Interviewer: What is the target?

Designer: FeoA from Sphingomonadales, a small protein of the bacterial ferrous iron transport system. The binder is an antibody Fv. Every structure and binding effect here is computed, and none is measured.

Interviewer: Here is the target sequence: MRLSDLPLRKAAHISEIDWSSLGEAEAKRLRELGFDEGVAIEALHSGSFFSRDPIAFRVGRMTVAIRRAQASAIRVALA

And the starting antibody: VH: EVQLQQSGTVLARPGASVKMSCEASGYTSTDSTFHWVKQRPGQGLEWIGAINPESGKISYIQKFKGKAKLTAVTSTTSVYMELSSLTNEDSAVYYCTLLIHDEISYYWGQGTLVTVSA VL: EIVLTQSPVTLSVTPGDSVSLSCRASRDVVAFLHWFQQTSHESPRLLIKYATELDSGIPSRFSGSGSGTDFTLSINSVETEDFGMYFCQQITLYTATFGGGTKLEIK

Predicted structure:
Amino acid sequence: MRLSDLPLRKAAHISEIDWSSLGEAEAKRLRELGFDEGVAIEALHSGSFFSRDPIAFRVGRMTVAIRRAQASAIRVALA
Amino acid sequence: EVQLQQSGTVLARPGASVKMSCEASGYTSTDSTFHWVKQRPGQGLEWIGAINPESGKISYIQKFKGKAKLTAVTSTTSVYMELSSLTNEDSAVYYCTLLIHDEISYYWGQGTLVTVSA
Amino acid sequence: EIVLTQSPVTLSVTPGDSVSLSCRASRDVVAFLHWFQQTSHESPRLLIKYATELDSGIPSRFSGSGSGTDFTLSINSVETEDFGMYFCQQITLYTATFGGGTKLEIK
């Protein structure tokens, strides 16, 4: 499933990242934040103030907010 | 570069109303909300409410329901806050802020000083 | 209604010291917590978004940590430009609140 569709509070791991569909700056940011195949990830919160963006995820020990469009470039498998 | 320009200083008498403005430029997203924040002299920050100018959806914190009224124009770049039944407690700087959700960014205007005196 | 309690109220330090500022939420705010700096009579500026991520252009001596109800802003080696007020803010789906602030002042 796509990371953008991961239900809140469901544990998963990253199975695939479509780096070519991300802008260069955003791909660099996600790599620096520890996004990679096999990394554990959990969706924490989705949107605020009448918006679906951004989605906050737990990645390792960090909390990371990313856009829904960026999350759709990432596939996950449930634990 | 995103910039928020707020309207100028207001001197008002108790019981009057004031309408202040915030105009944003330098961004193209329609996935944004404008927020208003009050700061009395030497005091902290109080969140008043937010408006999404694209959808017209509005929220207020309870303290400011009935006191503040948020509106937006159809262009989605200008928003307004009206404060009614002014008292000395309303004397403050009022900041407009912009949260652009799909850029994960947060901007502040320069503030509008409101002084209420008899 | 979510209450954010910041501590200490005032922190007096010498440039070069490292400090930590606390923000505690009355209930779980997950990661929807931001940190703002206000120096002089200028508008606040965003330092840390979503508890841990530095905003663009913010010096790396600033860092954020925590989740749930307990959050920390750390400044590694305070510089003279860092003195001022620091506020935490939480966001729900519909509202936001600010903490009372911590004043960072020169000793």
């Amino acid at each position: 499933m796509r990371l953008s569709d991961l239900p809140l509070r469901k544990a998963a791991h990253i199975s695939e990242i479509d780096w070519s569909s991300l802008g260069e700056a955003e791909a660099k940011r996600l790599r620096e934040l520890g996004f990679d195949e096999g990394v554990a990830i959990e969706a924490l919160h989705s949107g605020s103030f009448f918006s679906r963006d951004p989605i906050a995820f737990r990645v390792g020990r960090m909390t990371v907010a990313i856009r829904r469009a960026q999350a759709s470039a990432i596939r996950v498998a449930l634990a | 570069e995103v910039q928020l320009q707020q309207s100028g200083t207001v001197l008002a008498r108790p019981g009057a109303s004031v309408k202040m403005s915030c105009e944003a430029s330098g961004y193209t997203s329609t996935d944004s909300t404008f927020h208003w924040v009050k700061q009395r002299p030497g005091q902290g920050l109080e969140w008043i409410g937010a408006i999404n100018p694209e959808s017209g959806k509005i929220s207020y914190i309870q303290k400011f329901k009935g006191k503040a009224k948020l509106t937006a124009v159809t262009s989605t770049t200008s928003v307004y806050m009206e404060l009614s039944s002014l008292t000395n407690e309303d004397s403050a700087v009022y900041y407009c802020t912009l949260l652009i959700h799909d850029e994960i960014s947060y901007y502040w205007g320069q503030g509008t000083l409101v002084t209420v005196s008899a | 209604e979510i209450v954010l309690t910041q501590s200490p109220v005032t922190l007096s330090v010498t440039p070069g010291d490292s400090v930590s500022l606390s923000c505690r939420a009355s209930r779980d705010v997950v990661a929807f917590l931001h940190w703002f700096q206000q120096t002089s009579h200028e508008s606040p500026r965003l330092l840390i978004k979503y508890a841990t991520e530095l905003d663009s252009g913010i010096p790396s001596r600033f860092s954020g940590s925590g989740s749930g109800t307990d959050f920390t802003l750390s400044i590694n080696s305070v510089e003279t430009e860092d003195f001022g007020m620091y506020f935490c803010q939480q966001i729900t789906l519909y509202t936001a609140t600010f903490g009372g602030g911590t004043k960072l002042e020169i000793k």

Where is the site?

Designer: It covers an aromatic-tipped loop from Gly47 to Pro54, the neighbouring strands carrying Leu44, His45, Ala56, Thr63 and Ala65, and nearby Arg29 and Arg67. Target residues have no prefix, while H: and L: mark the antibody's heavy and light chains, each numbered sequentially.

Interviewer: The first step is H:N52R + L:F32Y. H:Asn52, in CDR-H2, grazes Phe50, and L:Phe32, in CDR-L1, rests against His45 and Ser48. Is this predicted to improve on the start?

Designer: No, it is a setback. No reliable pose emerges, so contacts cannot tell us which mutation is responsible.

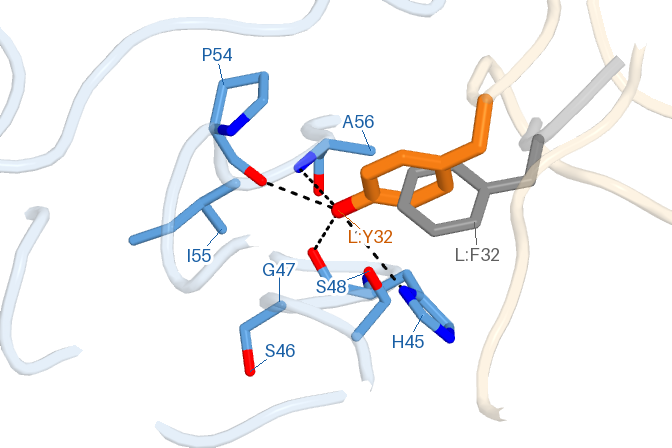
L:F32Y near His45, Gly47 and Pro54, with the old side chain gray, the new one orange and target residues blue. The close-ups each come from a single predicted structure, whose polar contacts are dashed; the discussion ignores those that don't recur across predictions.

Interviewer: Next is H:S59Q + H:H101N + L:A96N. H:Ser59 brushes Phe49 and Phe50, L:Ala96 brushes Phe49, and H:His101, in CDR-H3, lies against Phe49, Ser51 and Asp53. What is your estimate for binding?

Designer: It weakens greatly, by this estimate, and the pose is uncertain. Polar amides may be poor company for the target's phenyl rings.

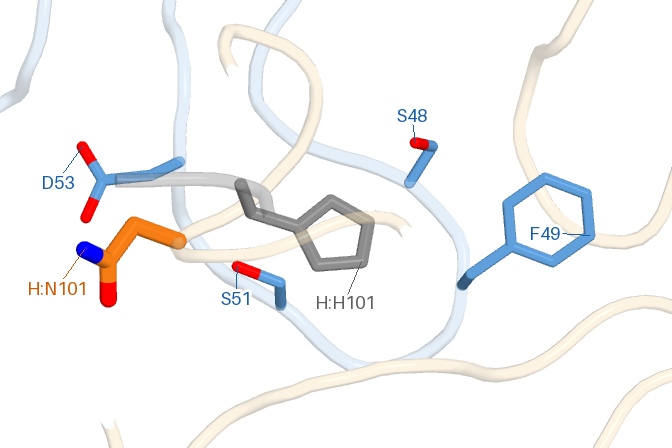
H:H101N overlaid on the earlier pose, near Phe49, Ser51 and Asp53.

Interviewer: In H:K57M + L:Y50F + L:L93I, H:Lys57 starts against Phe50 and L:Tyr50 against Pro54 and Ala65, while L:Leu93 hydrogen bonds to Phe49, backbone to backbone. Is predicted binding poorer, stronger or comparable?

Designer: Poorer. These swaps roughly preserve size, yet no dependable pose results, and the cause stays open.

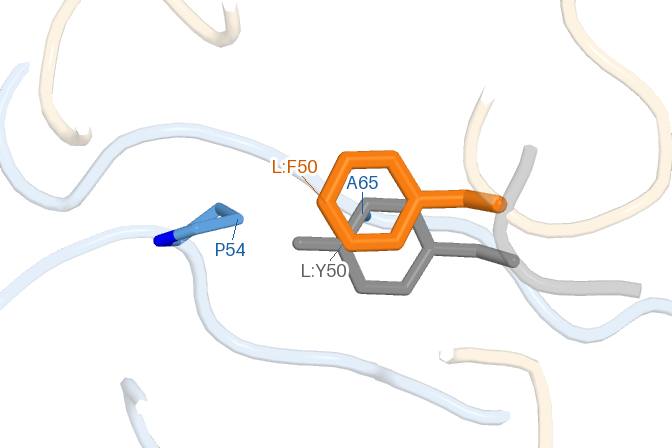
L:Y50F beside Pro54 and Ala65.

Interviewer: L:Ala31 touches Thr63, and L:Phe32 lies on His45 and Ser48. How is binding affected by L:A31T + L:F32T?

Designer: Negatively, in the model. L:Thr31 hydrogen bonds to Arg29 and the Ala65 backbone, but L:Thr32 only skims Pro54 and Ala65, and CDR-H3 loses packing on Phe49 and Asp53. The new bonds probably cannot make up for the lost packing.

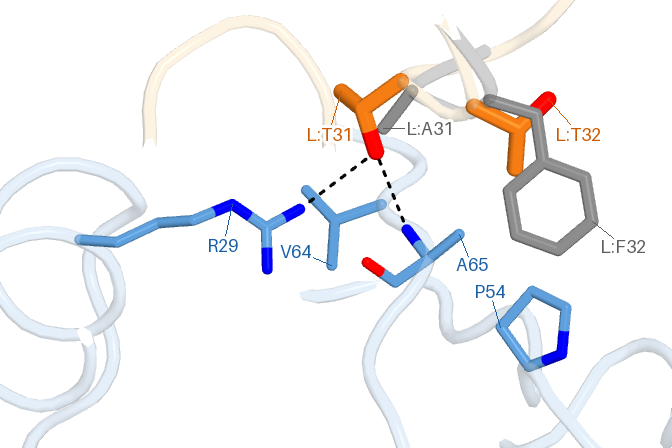
L:A31T + L:F32T near Arg29, Pro54 and Ala65, with the old binder overlaid on the new pose.

Interviewer: Take H:D31E + H:D102I + L:Y94F. H:Asp31 hydrogen bonds to Ser51 near the like-charged Asp53, H:Asp102 contacts Asp53, and L:Tyr94 meets Phe50. Is an improvement predicted?

Designer: No, a large decline, without a trustworthy pose. A longer acid might disturb the Ser51 bond, but any of the three could be responsible.

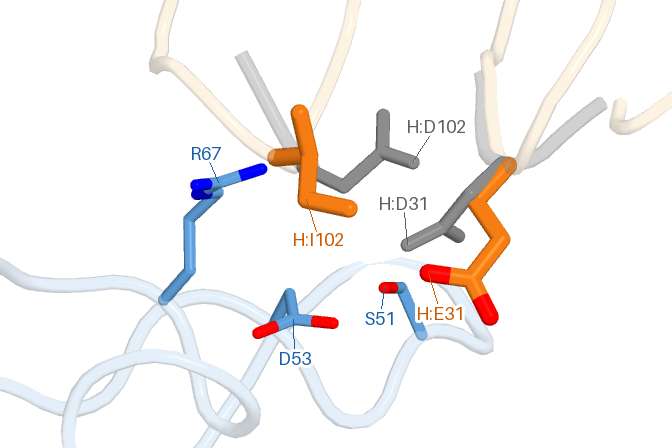
H:D31E + H:D102I overlaid on the earlier pose, near Ser51, Asp53 and Arg67.

Interviewer: Now H:S59L + L:F32W + L:T95D. H:Ser59 skims Phe49 and Phe50, L:Phe32 covers His45 and Ser48, and L:Thr95 grazes Phe49. Does this strengthen, weaken or preserve binding?

Designer: It is expected to weaken it sharply, and the antibody finds no clear placement. Extra bulk may crowd the loop, and a carboxylate is an unlikely partner for Phe49.

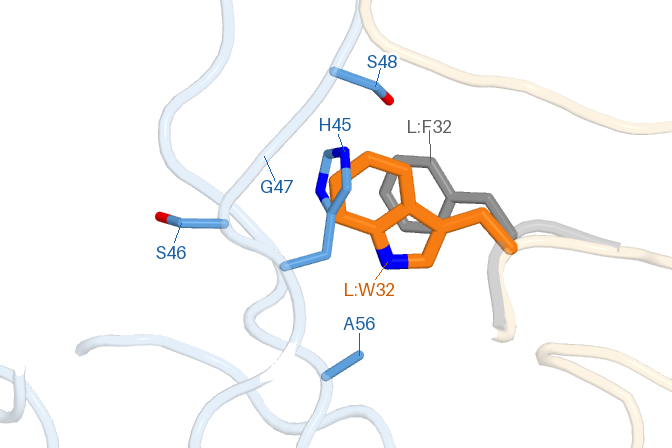
L:F32W overlaid on the earlier pose, near His45, Ser48 and Ala56.

Interviewer: L:L93V + L:Y94W changes CDR-L3, where L:Leu93 bonds to the Phe49 backbone and L:Tyr94 leans on Phe50. How does predicted binding compare?

Designer: It is poorer. Valine keeps the backbone bond, but tryptophan makes only glancing contact with Phe49 and Phe50. A bigger ring apparently need not pack better.

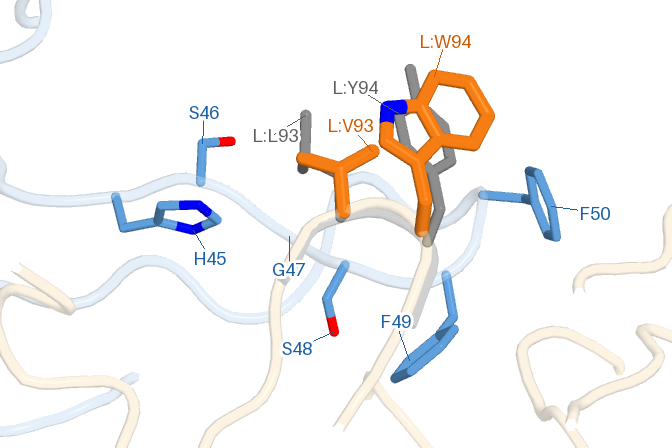
L:L93V + L:Y94W beside Ser48, Phe49 and Phe50.

Interviewer: And how is binding affected by L:L93K + L:A96V? L:Leu93 has that backbone bond, and L:Ala96 just reaches Phe49.

Designer: It is predicted to fall. The bond survives again, but L:Val96 makes no lasting contact. H:Asp102 gains a backbone hydrogen bond to Arg67 while leaving Asp53, and H:His101 leaves Phe49. That loosened packing may be the cost.

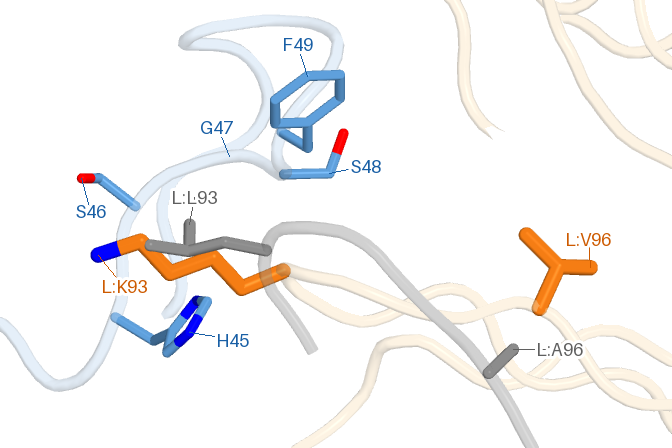
L:L93K + L:A96V near His45, Ser48 and Phe49.

Interviewer: Consider H:K57R + L:A31V + L:F32Y. H:Lys57 sits on Phe50, L:Ala31 on Thr63, and L:Phe32 on His45 and Ser48. Is this a predicted improvement?

Designer: Yes, and it becomes the working design. H:Arg57 lies against both phenylalanines and bonds to the Phe49 backbone. L:Val31 spreads over Thr63, Val64 and Ala65. L:Tyr32 nestles among His45, Gly47, Pro54 and Ala56, hydrogen bonding to the backbone of the first three. The pose shifts, trading some heavy-chain packing on Phe49 for Phe50.

Tyrosine's hydroxyl plausibly satisfies backbone groups that phenylalanine cannot. Still, L:F32Y also belongs to the weaker variant with H:N52R, so the credit goes to the combination.

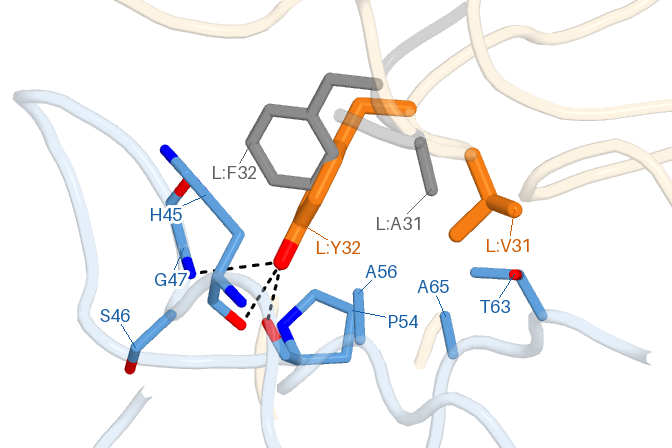
L:F32Y + L:A31V against His45, Gly47, Pro54, Thr63 and Ala65.

Interviewer: From there, L:V30Q + L:V31D replaces L:Val30, on His45, and L:Val31, on Thr63 through Ala65. Your estimate?

Designer: Predicted binding weakens greatly, and the antibody sits differently. L:Gln30 meets Arg29, while L:Asp31 forms a salt bridge with Arg67 but approaches the like-charged Glu26. The original patch seems to suit nonpolar side chains better.

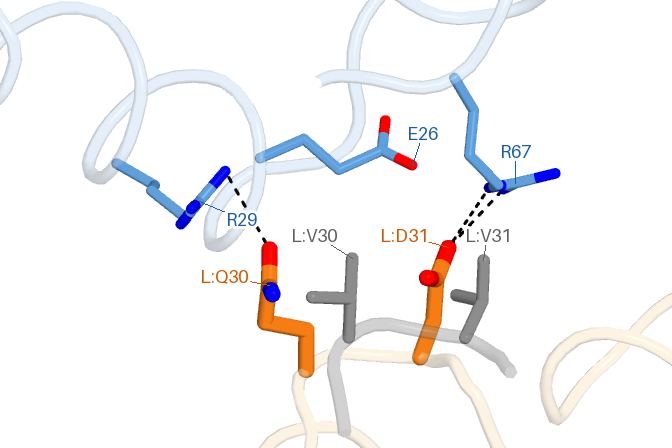
L:V31D + L:V30Q near Glu26, Arg29 and Arg67, with the old binder overlaid on the new pose.

Interviewer: L:T92I changes a CDR-L3 threonine that lightly touches His45, Gly47 and Ser48. Is modelled binding poorer, stronger or comparable?

Designer: Stronger, so the working design takes it. L:Ile92 packs against His45, although L:Val31 loses Val64. This mutation stands alone and earns the credit, probably because its longer nonpolar side chain covers the histidine ring better.

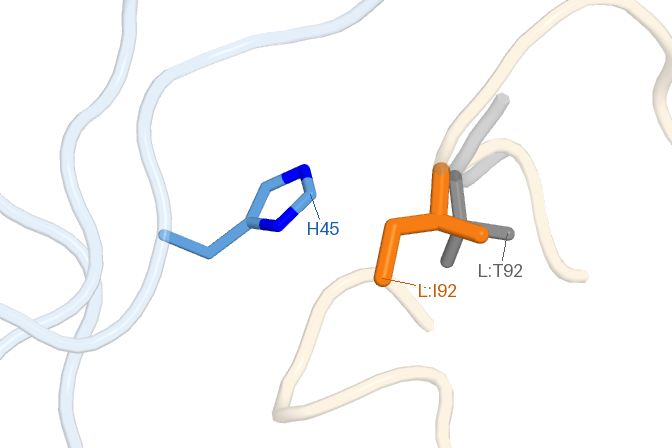
L:T92I beside His45.

Interviewer: How is binding affected by H:D102K + L:V31Q + L:I92T? H:Asp102 contacts Asp53, L:Val31 covers Thr63 and Ala65, and L:Ile92 covers His45.

Designer: Very negatively, by prediction, with no settled pose. Lysine might seem a natural partner for Asp53, but it cannot be judged here, because the step also undoes the helpful isoleucine and makes L:Val31 polar.

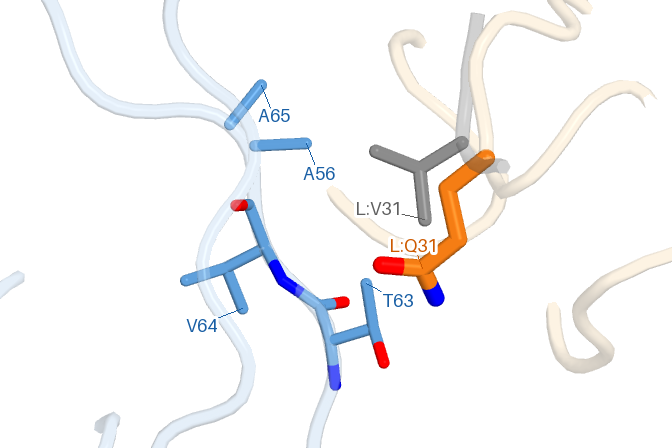
L:V31Q overlaid on the earlier pose, near Thr63, Val64 and Ala65.

Interviewer: In H:S59I + H:H101L, the serine now packs against Phe49 and Phe50, and the histidine against Ser51 and Asp53. Is an improvement predicted?

Designer: No, a major setback. H:Ile59 keeps both phenylalanines, but H:Leu101 retains only Ser51. H:Asn52 loses a hydrogen bond to the Phe50 backbone, and L:Val30 leaves His45. Histidine may suit this polar edge in a way leucine does not.

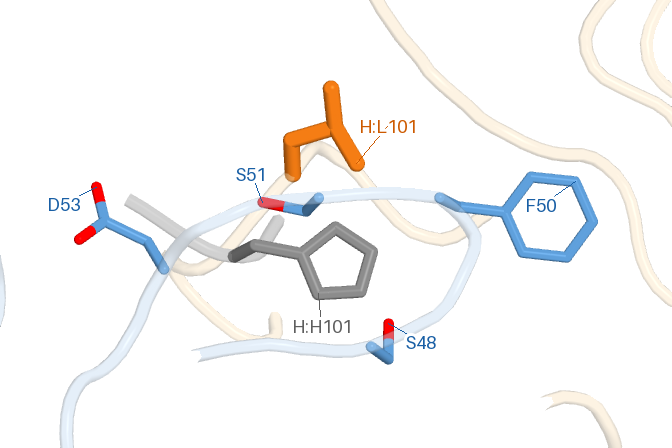
H:H101L near Phe50, Ser51 and Asp53.

Interviewer: Next, H:T33I + L:Y32H. H:Thr33 touches Phe50, and L:Tyr32 packs and bonds along the backbone of His45, Gly47, Pro54 and Ala56. What do you estimate?

Designer: A steep drop in predicted binding. H:Ile33 still meets Phe50, but L:His32 keeps only packing on His45, probably being too short for those backbone groups. Heavy-chain hydrogen bonds to Ser51 and Phe50 disappear too, and L:Lys49 comes near the like-charged Arg67.

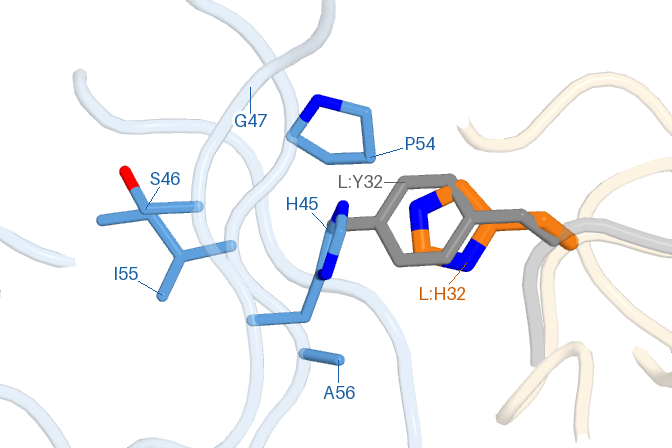
L:Y32H near His45, Gly47, Pro54 and Ala56.

Interviewer: With L:V30L + L:E53L + L:I92Q, L:Val30 starts on Leu44 and His45, L:Glu53 in a salt bridge with Arg29, and L:Ile92 on His45. How does predicted binding compare?

Designer: It is much poorer. L:Leu30 adds Ala56, but L:Leu53 touches Arg29 without pairing its charge, and L:Gln92 only brushes His45, Gly47 and Ser48. Those losses likely outweigh the added packing.

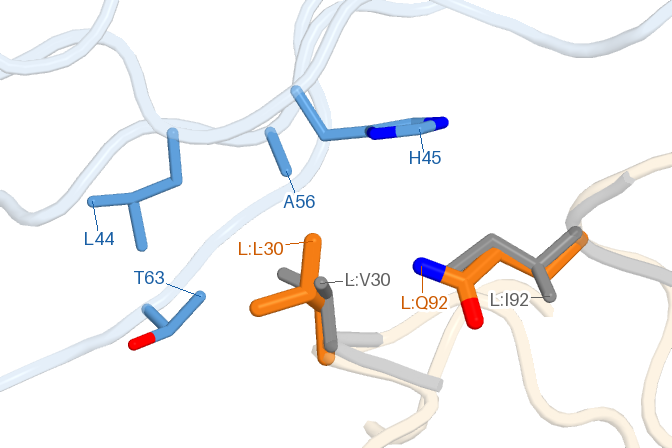
L:V30L + L:I92Q near Leu44, His45 and Ala56.

Interviewer: How is binding affected by H:H101Y + L:I92P, given H:His101 on Ser51 and Asp53, and L:Ile92 on His45?

Designer: Negatively, in the prediction. H:Tyr101 keeps those contacts and adds Phe50, but H:Asp102 leaves Asp53 and L:Pro92 hardly reaches His45. Thinner cover on that histidine may again contribute.

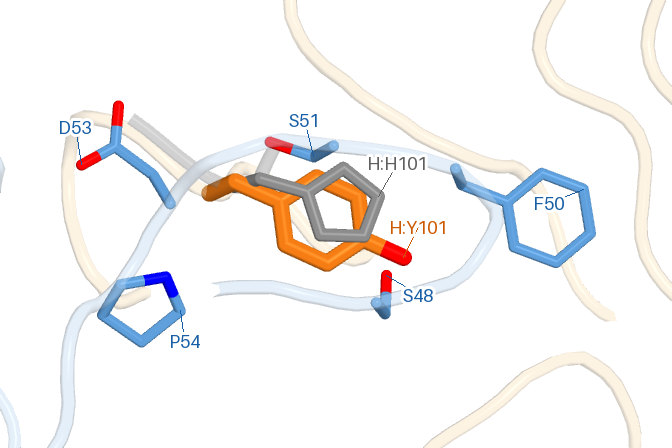
H:H101Y near Phe50, Ser51 and Asp53.

Interviewer: For L:I91V + L:L93S, L:Ile91 has no consistent contact at this point, and L:Leu93 has its backbone bond to Phe49. Is this a predicted improvement?

Designer: Yes, and both mutations enter the working design. L:Val91 packs on Phe49 and makes a backbone hydrogen bond to Ser48, while L:Ser93 keeps the Phe49 bond. L:Val31 regains Val64, and H:Asp102 leaves Asp53. Smaller side chains may let the loops settle together, though neither change is tested alone.

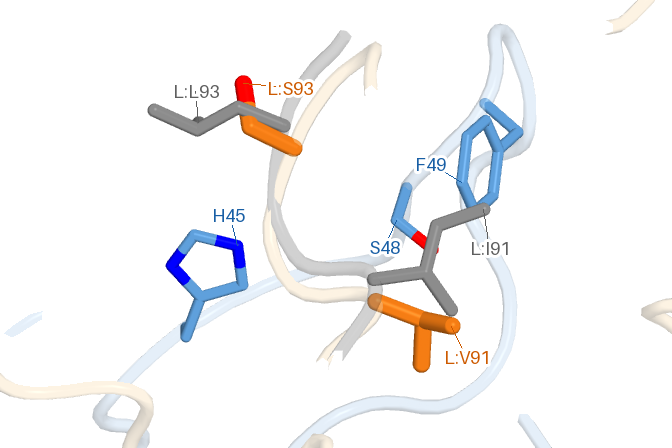
L:L93S + L:I91V beside His45, Ser48 and Phe49.

Interviewer: In H:H35N + L:T95G, H:His35 begins against Phe49, which L:Thr95 grazes. Does this strengthen, weaken or preserve binding?

Designer: Weakens it, by this estimate. H:Asn35 meets Phe50 instead, and L:Gly95 has no stable contact. H:Leu99 and H:His101 also pick up Phe50, but H:Arg57 loses it and H:Asp31 loses its Ser51 bond. Trimming the walls around Phe49 seems to let the target loop rearrange.

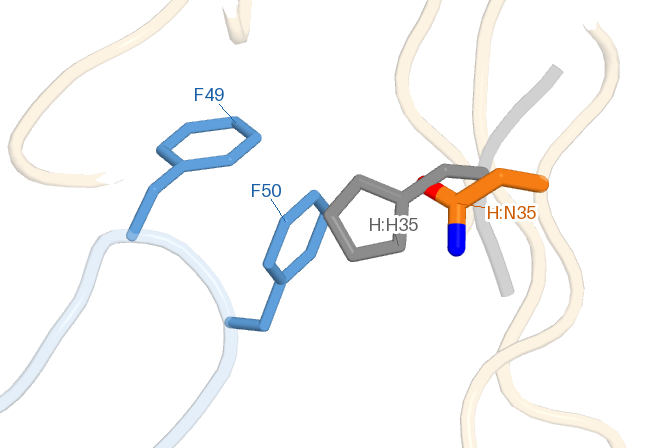
H:H35N beside Phe49 and Phe50.

Interviewer: Which design comes out best overall?

Designer: The one carrying H:K57R + L:A31V + L:F32Y + L:I91V + L:T92I + L:L93S. It is predicted to bind far better than the start, with a confidently modelled interface.

Its sequence is: VH: EVQLQQSGTVLARPGASVKMSCEASGYTSTDSTFHWVKQRPGQGLEWIGAINPESGRISYIQKFKGKAKLTAVTSTTSVYMELSSLTNEDSAVYYCTLLIHDEISYYWGQGTLVTVSA VL: EIVLTQSPVTLSVTPGDSVSLSCRASRDVVVYLHWFQQTSHESPRLLIKYATELDSGIPSRFSGSGSGTDFTLSINSVETEDFGMYFCQQVISYTATFGGGTKLEIK

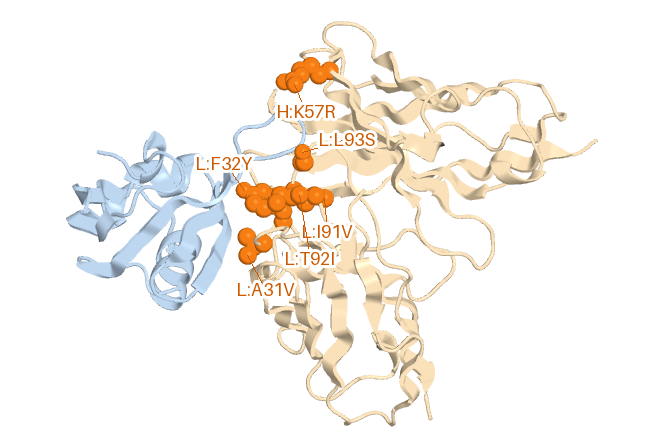
The whole final complex, with the target pale blue, the binder pale orange and side chains that differ from the start as orange spheres.

Interviewer: So what does this target want from a binder?

Designer: The predictions favor a close fit around its phenylalanines. H:Thr33, H:His35, H:Trp47, H:His101 and L:Val91 enclose Phe49, while H:Arg57 and L:Tyr94 flank Phe50. They also favor hydrogen bonds to its backbone, from L:Tyr32 and from the main chain of CDR-L3. The bond to Phe49 persists with leucine, valine, lysine or serine at L:93, so keeping it is no guarantee of a gain.

Branched nonpolar side chains appear to suit the neighbouring strands, with L:Val31 on Thr63 through Ala65 and L:Ile92 on His45, the only gain traced to a single mutation. L:Tyr50 and H:Ile104 cover Pro54. At the rim, L:Glu53 pairs with Arg29, and H:Asp31 bonds to Ser51.

The predictions disfavor polar replacements at L:30 and L:31, threonine, histidine or tryptophan at L:32, larger residues at H:59, and giving up L:Ile92, H:His101 or the Arg29 salt bridge. Most of those warnings come from combined mutations, so they remain inferences.